Nanobody substitutions at the surface of HlyU

The binder covers a patch of β-strands and adjoining loops on its target, reaching to a nearby helix. That target is the transcriptional activator HlyU from a Candidatus Competibacteraceae bacterium, and the binder is a 112-residue nanobody. Nothing here has been measured: all structures and effects on binding are computed predictions.

Target sequence: MAIGSLFKKFLGAGASTPPAAETVDYNGYQIQPQPKQQGGQFVTAGIIRKTIGEQLKEQTFIRADTHTSFDDACAHSVRKAQQIIDEQGDRLFEH

Starting nanobody: EVQLVESGGGLVQAGGSLRLSCVASGITISSHLMAWYRQPPGNERDWVATIIEDDIDYADSVKGRFTVSRDNAKNTLYLQMNSLEPEDTATYYCWDAQSKIWGQGTLVTVSS

Predicted complex (target, then binder):
Amino acid sequence: MAIGSLFKKFLGAGASTPPAAETVDYNGYQIQPQPKQQGGQFVTAGIIRKTIGEQLKEQTFIRADTHTSFDDACAHSVRKAQQIIDEQGDRLFEH
Amino acid sequence: EVQLVESGGGLVQAGGSLRLSCVASGITISSHLMAWYRQPPGNERDWVATIIEDDIDYADSVKGRFTVSRDNAKNTLYLQMNSLEPEDTATYYCWDAQSKIWGQGTLVTVSS
């Protein structure tokens, strides 16, 4: 079941699952942070989605930034996705 | 002990190509998140690319020109650099996320 609002999750509104399923809306894009676990750390990663011409586009991203906290990794993943969107726009889906 | 040794750097004309190698020991690279970074003269290290299993991501400035691959039998990570520009001049490093070990680096100089 998709949780419709990440704001509710951050306020403790009953989100039960790993934050990797939490979506953040940004400028018409949907960002799903998905930090990857590597040993005792979490790596900045996630998925960017947008519906373009009635087709859902998806693009994964992975950065080498590591974090000891899952919550920090999620926050940084959202911030990196926002930077990708700002720099590339819809072009980010071409690769 | 984890060790990463880069090689393949050198002087190349703009528009040229180089292939860098990173030979790893003390880890099995097939299961590790690894990355290429570069440090232009007088500047901080910049991220170039990340690989974990078959998932690869690139900095926007190198997309379409640089390709990461690895040979698990040789425990070696590669960076193929095509269409080189003077702005690509840097010392290139490989990095292993789990051990947090860097290689010594290999210098790439792109002349105009």
């Amino acid at each position: 079941m998709a949780i419709g609002s990440l704001f509710k999750k951050f306020l403790g509104a009953g989100a039960s699952t790993p934050p990797a399923a939490e979506t953040v809306d940004y400028n018409g894009y949907q960002i799903q942070p998905q930090p990857k676990q590597q040993g005792g750390q979490f790596v900045t990663a996630g998925i960017i989605r947008k519906t373009i011409g009635e087709q859902l586009k998806e693009q994964t991203f992975i950065r080498a930034d590591t974090h000891t906290s899952f919550d920090d990794a999620c926050a940084h993943s959202v911030r990196k996705a926002q930077q990708i969107i700002d720099e590339q726009g819809d072009r980010l889906f071409e690769h | 002990e984890v060790q990463l040794v880069e090689s393949g750097g050198g002087l190349v004309q703009a528009g040229g190509s180089l292939r860098l190698s990173c030979v790893a020991s003390g880890i099995t690279i097939s299961s590790h998140l690894m990355a290429w970074y570069r440090q232009p003269p007088g500047n901080e290290r910049d991220w170039v690319a990340t690989i974990i299993e078959d998932d690869i991501d690139y900095a926007d400035s190198v997309k379409g020109r640089f390709t990461v691959s690895r040979d698990n039998a040789k425990n070696t990570l590669y960076l193929q650099m095509n269409s080189l520009e003077p702005e690509d001049t840097a010392t290139y490093y490989c990095w292993d996320a789990q051990s947090k070990i860097w290689g010594q680096g290999t210098l790439v100089t792109v002349s105009s």

Residues are numbered sequentially along each chain, without an antibody numbering scheme. In the starting model, the binder's CDR1 loop lies by the target's Q38 and V43, CDR2 by K36 and the stretch from F61 to R63, and CDR3 by A64. Framework residues also meet the target's R63, A64, Q88 and R91. Every substitution is in the binder, and each mutant is compared with the parent sequence, meaning the best design up to that point.

Does A97S, in CDR3, compromise predicted binding? Yes, it does, and the parent sequence stays. A97 only grazes the target's Q38 and T66, yet with serine the model cannot place the binder reliably. Such light contacts do not explain the loss.

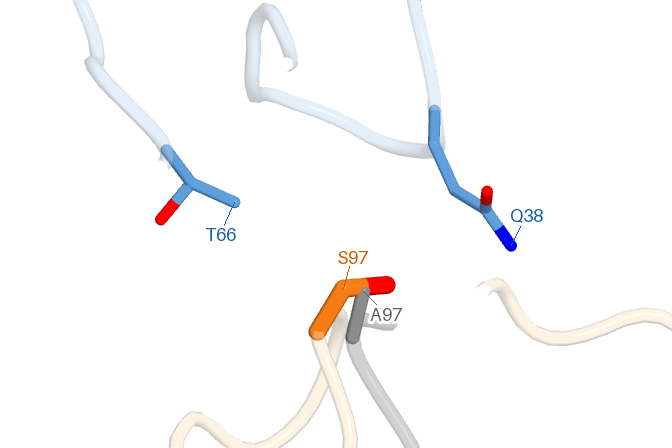
A97S beside the target's Q38 and T66, with the old side chain gray, the new one orange and target residues blue, as in all close-ups. Each close-up shows one of several predicted models, with close polar atoms joined by dashes; only those that persist from model to model count as bonds in the text.

True or false: the mutant carrying E53G, D55I and A97S is predicted to bind less tightly than the parent sequence. True, and it is dropped. In CDR2, E53 has no stable contact to lose, while D55 rests against the target's I62. The mutant has no dependable binding position, but since A97S is unfavorable by itself, neither CDR2 substitution can be blamed.

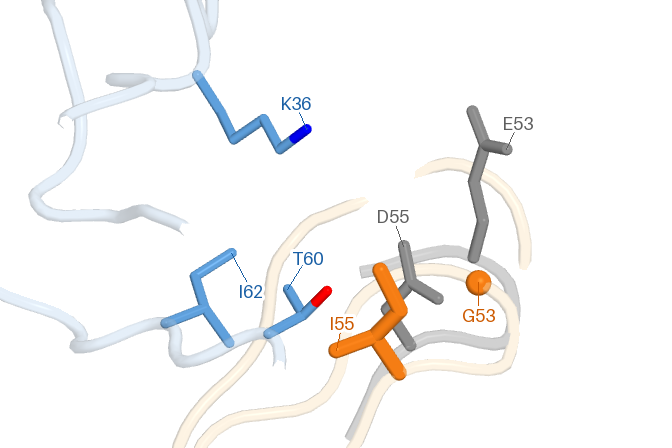
D55I and E53G, with the target's K36, T60 and I62.

What do L33V and D57F together do to binding? They are predicted to impair it, and neither is kept. L33, in CDR1, lies against the target's Q38 and V43 and hydrogen-bonds to Q38 through its backbone. D57, in CDR2, touches the target's F61 and I62, hydrogen-bonds to the I62 backbone and forms a salt bridge with R63. Valine shortens the first side chain and phenylalanine removes the polar end of the second; either could explain why the modelled complex becomes uncertain.

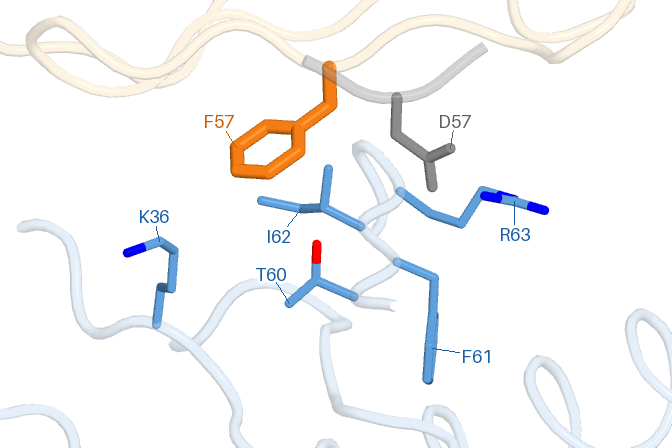
D57F, with the target's K36, T60, F61, I62 and R63.

Is the mutant with A97S and Q98I expected to bind more tightly than the parent sequence? Yes, and it becomes the new parent. In CDR3, Q98 only brushes the target's Q38 and G39, whereas I98 settles against Q38. S97 touches Q38 lightly, and the binder's T50 gains contact with the target's R63. Because A97S alone is unfavorable, isoleucine appears to make the difference, perhaps by covering the carbon stem of the glutamine.

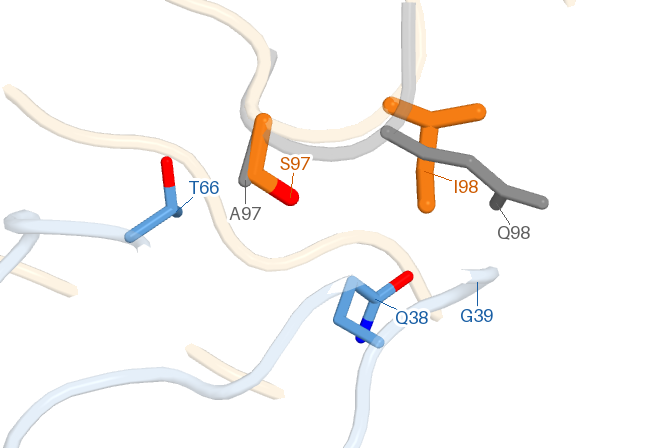
Q98I and A97S, with the target's Q38, G39 and T66.

Do L33F, D57M and I98L compromise predicted binding? Yes, severely, so the parent sequence stands. L33 nestles among the target's Q38, V43 and A64, where a phenyl ring may be too bulky. Methionine cannot replace the salt bridge from D57 to the target's R63, and leucine reshapes the side chain facing Q38. The model finds no convincing arrangement, and the three effects cannot be separated.

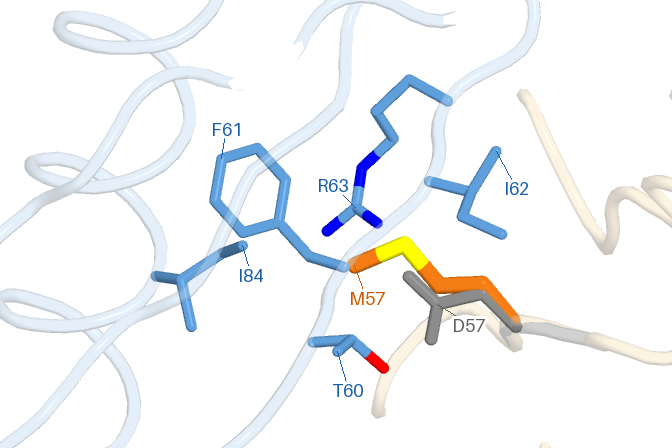
D57M overlaid on the parent's pose, with the target's T60, F61, I62, R63 and I84.

True or false: I52V, D57S and I98K give weaker predicted binding than the parent sequence. True, much weaker, and the mutant is discarded. Valine trims I52, the CDR2 residue lying against the target's K36 and I62. Serine takes away the charge paired with the target's R63, and lysine adds a charge where I98 meets Q38. Any of these might be why the binder no longer docks reliably.

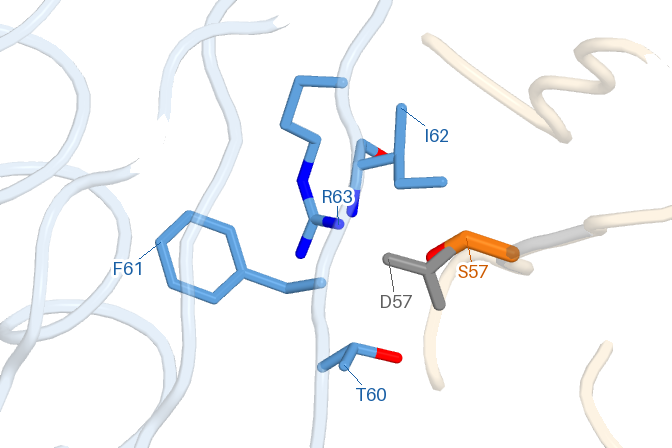
D57S overlaid on the parent's pose, with the target's T60, F61, I62 and R63.

What does I52L do to binding? It is predicted to enhance it, and L52 joins the parent sequence. Leucine touches the same target residues as isoleucine, K36 and I62, while the binder's T50 picks up contact with I62. The two side chains are equal in size, so moving the branch one carbon outward probably gives a better fit on this nonpolar spot.

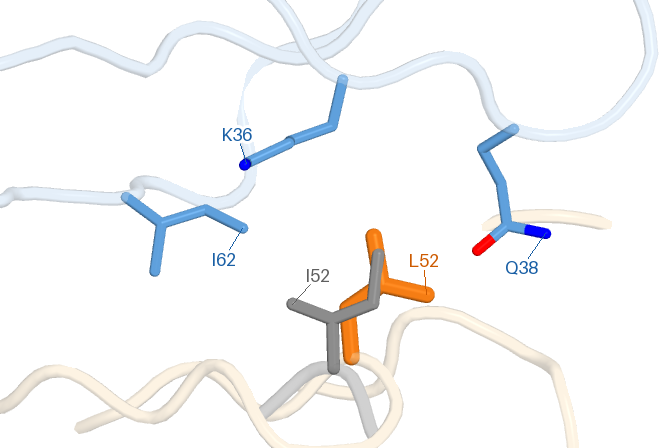
I52L, with the target's K36, Q38 and I62.

Is the S97D mutant expected to hold the target more tightly than the parent sequence does? No, far less tightly, and serine stays. S97 makes only a glancing contact with the target's Q38, and with aspartate the binder's placement becomes unreliable. The lost contact explains little, but a carboxylate is costly to shield from water and may lack a positive partner here.

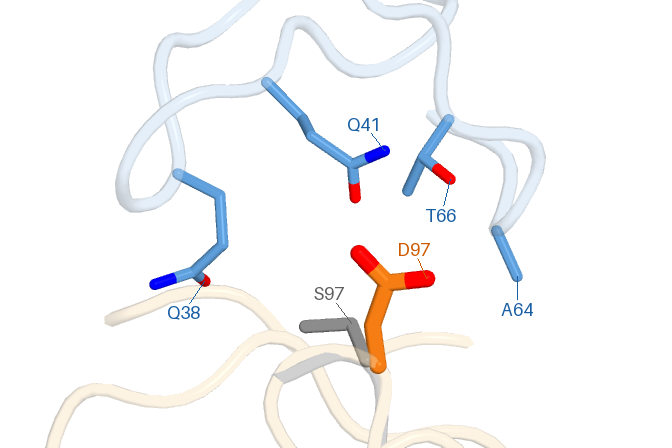
S97D overlaid on the parent's pose, with the target's Q38, Q41, A64 and T66.

Does L33M compromise predicted binding? Yes, greatly, and leucine is retained. L33 fits among the target's Q38, V43, I62 and A64. Methionine keeps the backbone hydrogen bond to Q38 and the contacts with V43 and A64, but no longer lies snugly against Q38 or I62. The binder's T50 gains a hydrogen bond to the target's A64 backbone, evidently without compensating. A flexible, unbranched chain may fill this space less well than leucine.

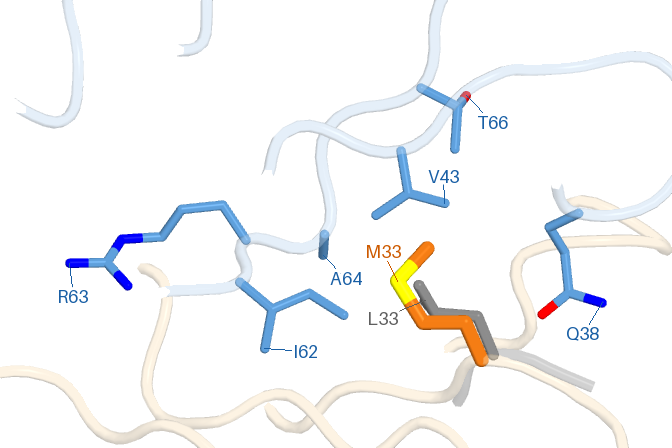
L33M, with the target's Q38, V43, I62, R63, A64 and T66.

True or false: the L33E mutant is predicted to bind less tightly than the parent sequence. True, by a wide margin, so it is set aside. The model offers no trustworthy complex. Glutamate would put a charge where leucine meets the target's V43, I62 and A64, and these nonpolar side chains probably cannot make up for the water it would shed.

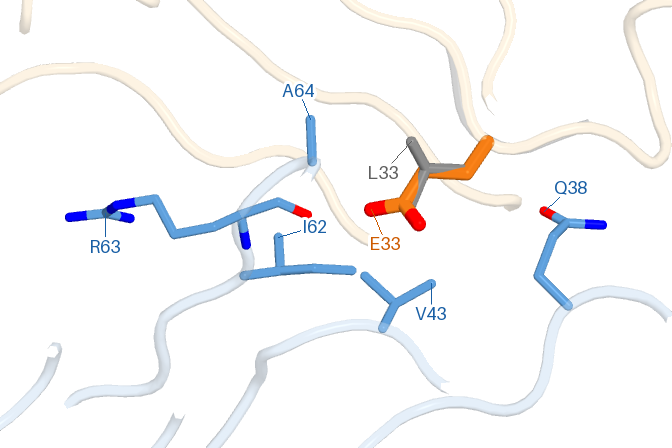
L33E overlaid on the parent's pose, with the target's Q38, V43, I62, R63 and A64.

What do S31N, H32S and I56K do to binding? They impair it in the prediction, and the parent sequence is unchanged. In CDR1, N31 makes a backbone hydrogen bond to the target's Q38, which S31 only skims. Position 32 stays at the fringe of Q38, as does CDR2 position 56 at the target's I62. Elsewhere, the binder's L33 and I98 lose their close fit against Q38, and its framework Y37 leaves the target's A64. Those losses seem to outweigh the new bond.

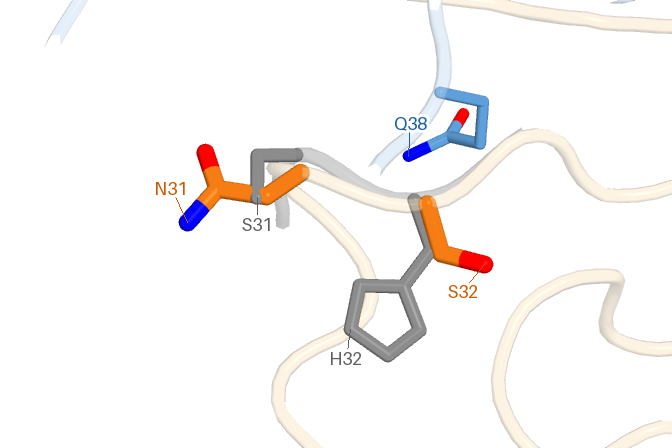
S31N and H32S beside the target's Q38.

Is the mutant with D57S, S97N and K100E expected to bind more tightly than the parent sequence? No, it is predicted to be much weaker and is not kept. S57 still touches the target's I62 and hydrogen-bonds to its backbone, but the R63 salt bridge and F61 contact vanish. In CDR3, K100 hydrogen-bonds to the target's Q41 and T66, whereas E100 finds no lasting partner, and N97 only brushes Q38 and T66. The binder's L52 gains the target's V43 while Y37 loses A64. The missing polar links are plausible causes, though none is isolated.

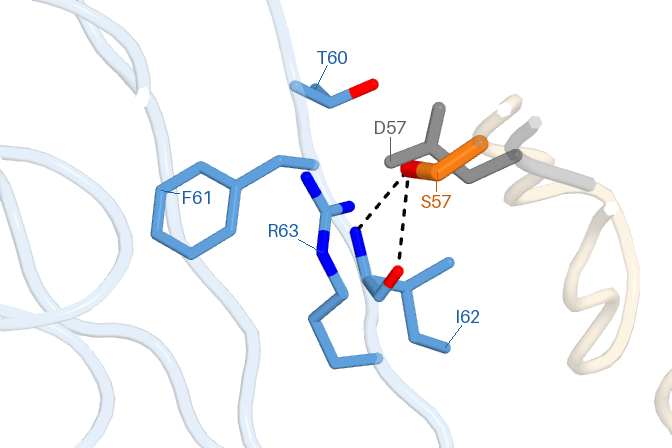
D57S, with the target's T60, F61, I62 and R63.

Do D55G, S97V and I98Q compromise predicted binding? Yes, heavily, and all are dropped. Glycine removes the salt bridge that D55 makes with the target's K36 in this parent. Valine adds bulk at position 97, and glutamine undoes the isoleucine contact with the target's Q38. The binder's position becomes uncertain, with no single substitution clearly responsible.

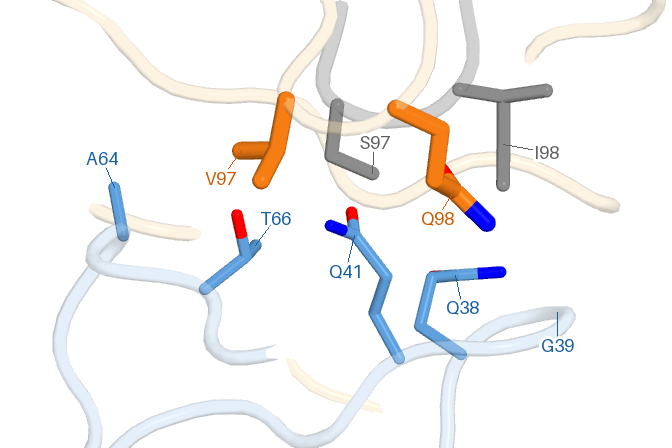
S97V and I98Q overlaid on the parent's pose, with the target's Q38, G39, Q41, A64 and T66.

True or false: D57N weakens predicted binding relative to the parent sequence. True, and sharply, so aspartate stays. D57 touches the target's F61 and I62, bonds to the I62 backbone and pairs with R63; with asparagine, no reliable complex emerges. Asparagine has nearly the same shape and can still form hydrogen bonds, which points to the negative charge facing R63 as the feature that matters.

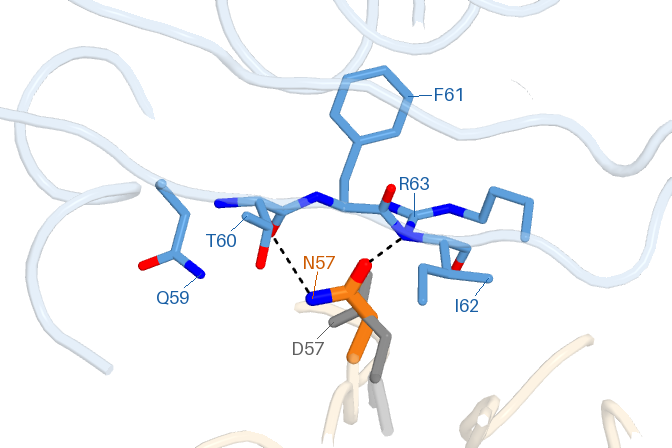
D57N, with the target's Q59, T60, F61, I62 and R63.

What do H32S, D55I and W95L do to binding? They are predicted to enhance it, and all three enter the parent sequence. I55 trades the salt bridge with the target's K36 for close contact with K36 and I62, plausibly using the lysine's carbon chain as a nonpolar surface. S32 stays peripheral to the target's Q38, and L95, in CDR3, only grazes the target's A64, which W95 lay against.

The binder's T50 and S97 now hydrogen-bond to the A64 backbone and I98 reaches the target's Q41, while L33 gives up Q38 and A64. The smaller residue at 95 may let the interface resettle, but the credit belongs to the set: H32S and D55I have each appeared in a less favorable mutant.

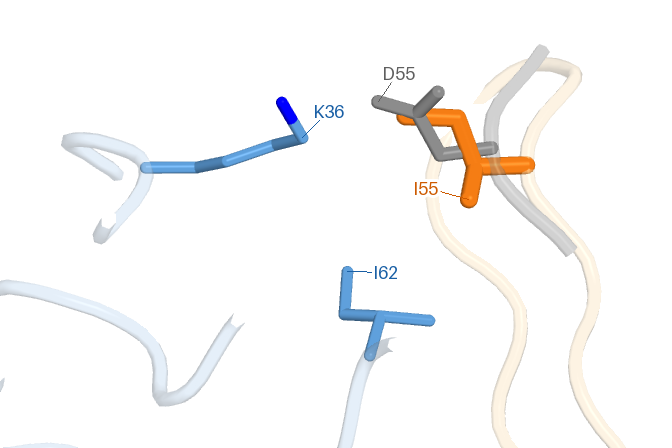
D55I, with the target's K36 and I62.

Is the mutant with L52F, S97E and I98K expected to bind more tightly than the parent sequence? No, far less tightly, and it is discarded. L52 now sits against the target's Q38 and I62, S97 bonds to the A64 backbone, and I98 covers Q38 and Q41. A ring and two long, charged side chains may crowd these sites, and the model cannot settle on a complex.

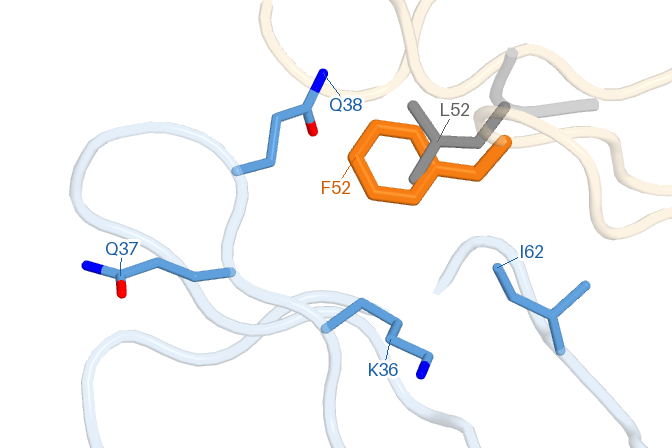
L52F, with the target's K36, Q37, Q38 and I62.

Does S32G compromise predicted binding? No, binding is about the same in the model, and the parent sequence keeps serine. Either residue makes only faint contact with the target's Q38, so this side chain appears to add little. The binder's I98 gains a backbone hydrogen bond to the target's Q41, while D57 loses its close fit against I62.

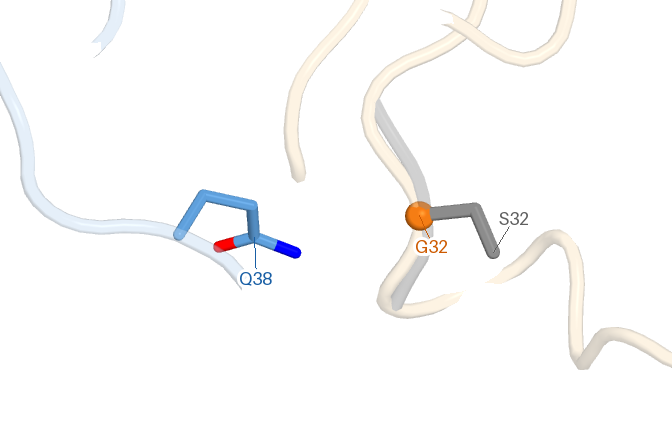
S32G beside the target's Q38.

True or false: the mutant with L52H and I98N is predicted to bind less tightly than the parent sequence. True, much less tightly, and it is not kept. H52 hydrogen-bonds to the target's Q38 but lacks leucine's snug contact with Q38 and I62. N98 still lies against Q38, bonds to its backbone and uses its own backbone to bond to the target's Q41, though it loses the close fit there. The binder's T50 loses its bond to A64, and D57 its fit against I62. The new hydrogen bonds apparently do not repay these losses.

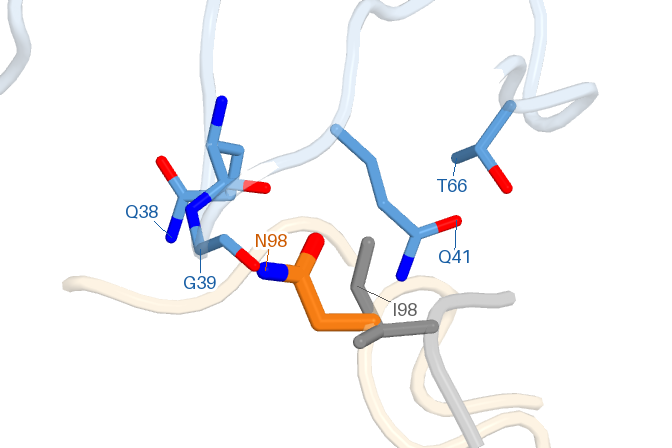
I98N, with the target's Q38, G39, Q41 and T66.

The best design overall carries H32S, I52L, D55I, W95L, A97S and Q98I. It is predicted to bind far better than the starting nanobody, and its interface is modelled with confidence.

Final nanobody: EVQLVESGGGLVQAGGSLRLSCVASGITISSSLMAWYRQPPGNERDWVATILEDIIDYADSVKGRFTVSRDNAKNTLYLQMNSLEPEDTATYYCLDSISKIWGQGTLVTVSS

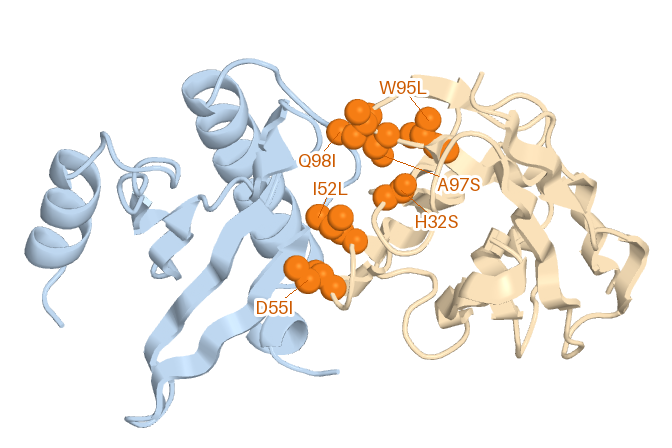
The whole final complex, with the target pale blue, the binder pale orange and the side chains that differ from the start as orange spheres.

For this target, the predictions favor branched nonpolar side chains around a few well-placed polar links. They favor leucine at binder position 33, against the target's V43, and leucine at 52, against Q38 and I62. Isoleucine suits 98, over the target's Q38 and Q41, and 55, by K36 and I62, although both arrive alongside other substitutions.

The clearest polar preference is aspartate at 57, which pairs with the target's R63 and bonds to the I62 backbone. The binder's T50 and S97 bond to the target's A64 backbone, though serine is favored only in combination. The final model also retains K100 at the target's T66 and the framework contacts of Y37 with A64, W47 with R63 and D60 with Q88 and R91; these framework positions are untested. Position 32 tolerates serine or glycine.

The predictions disfavor removing the charge at 57, adding an acid at 33 or 97, replacing L33 even with methionine, and trading nonpolar contact at 52 and 98 together for hydrogen bonds.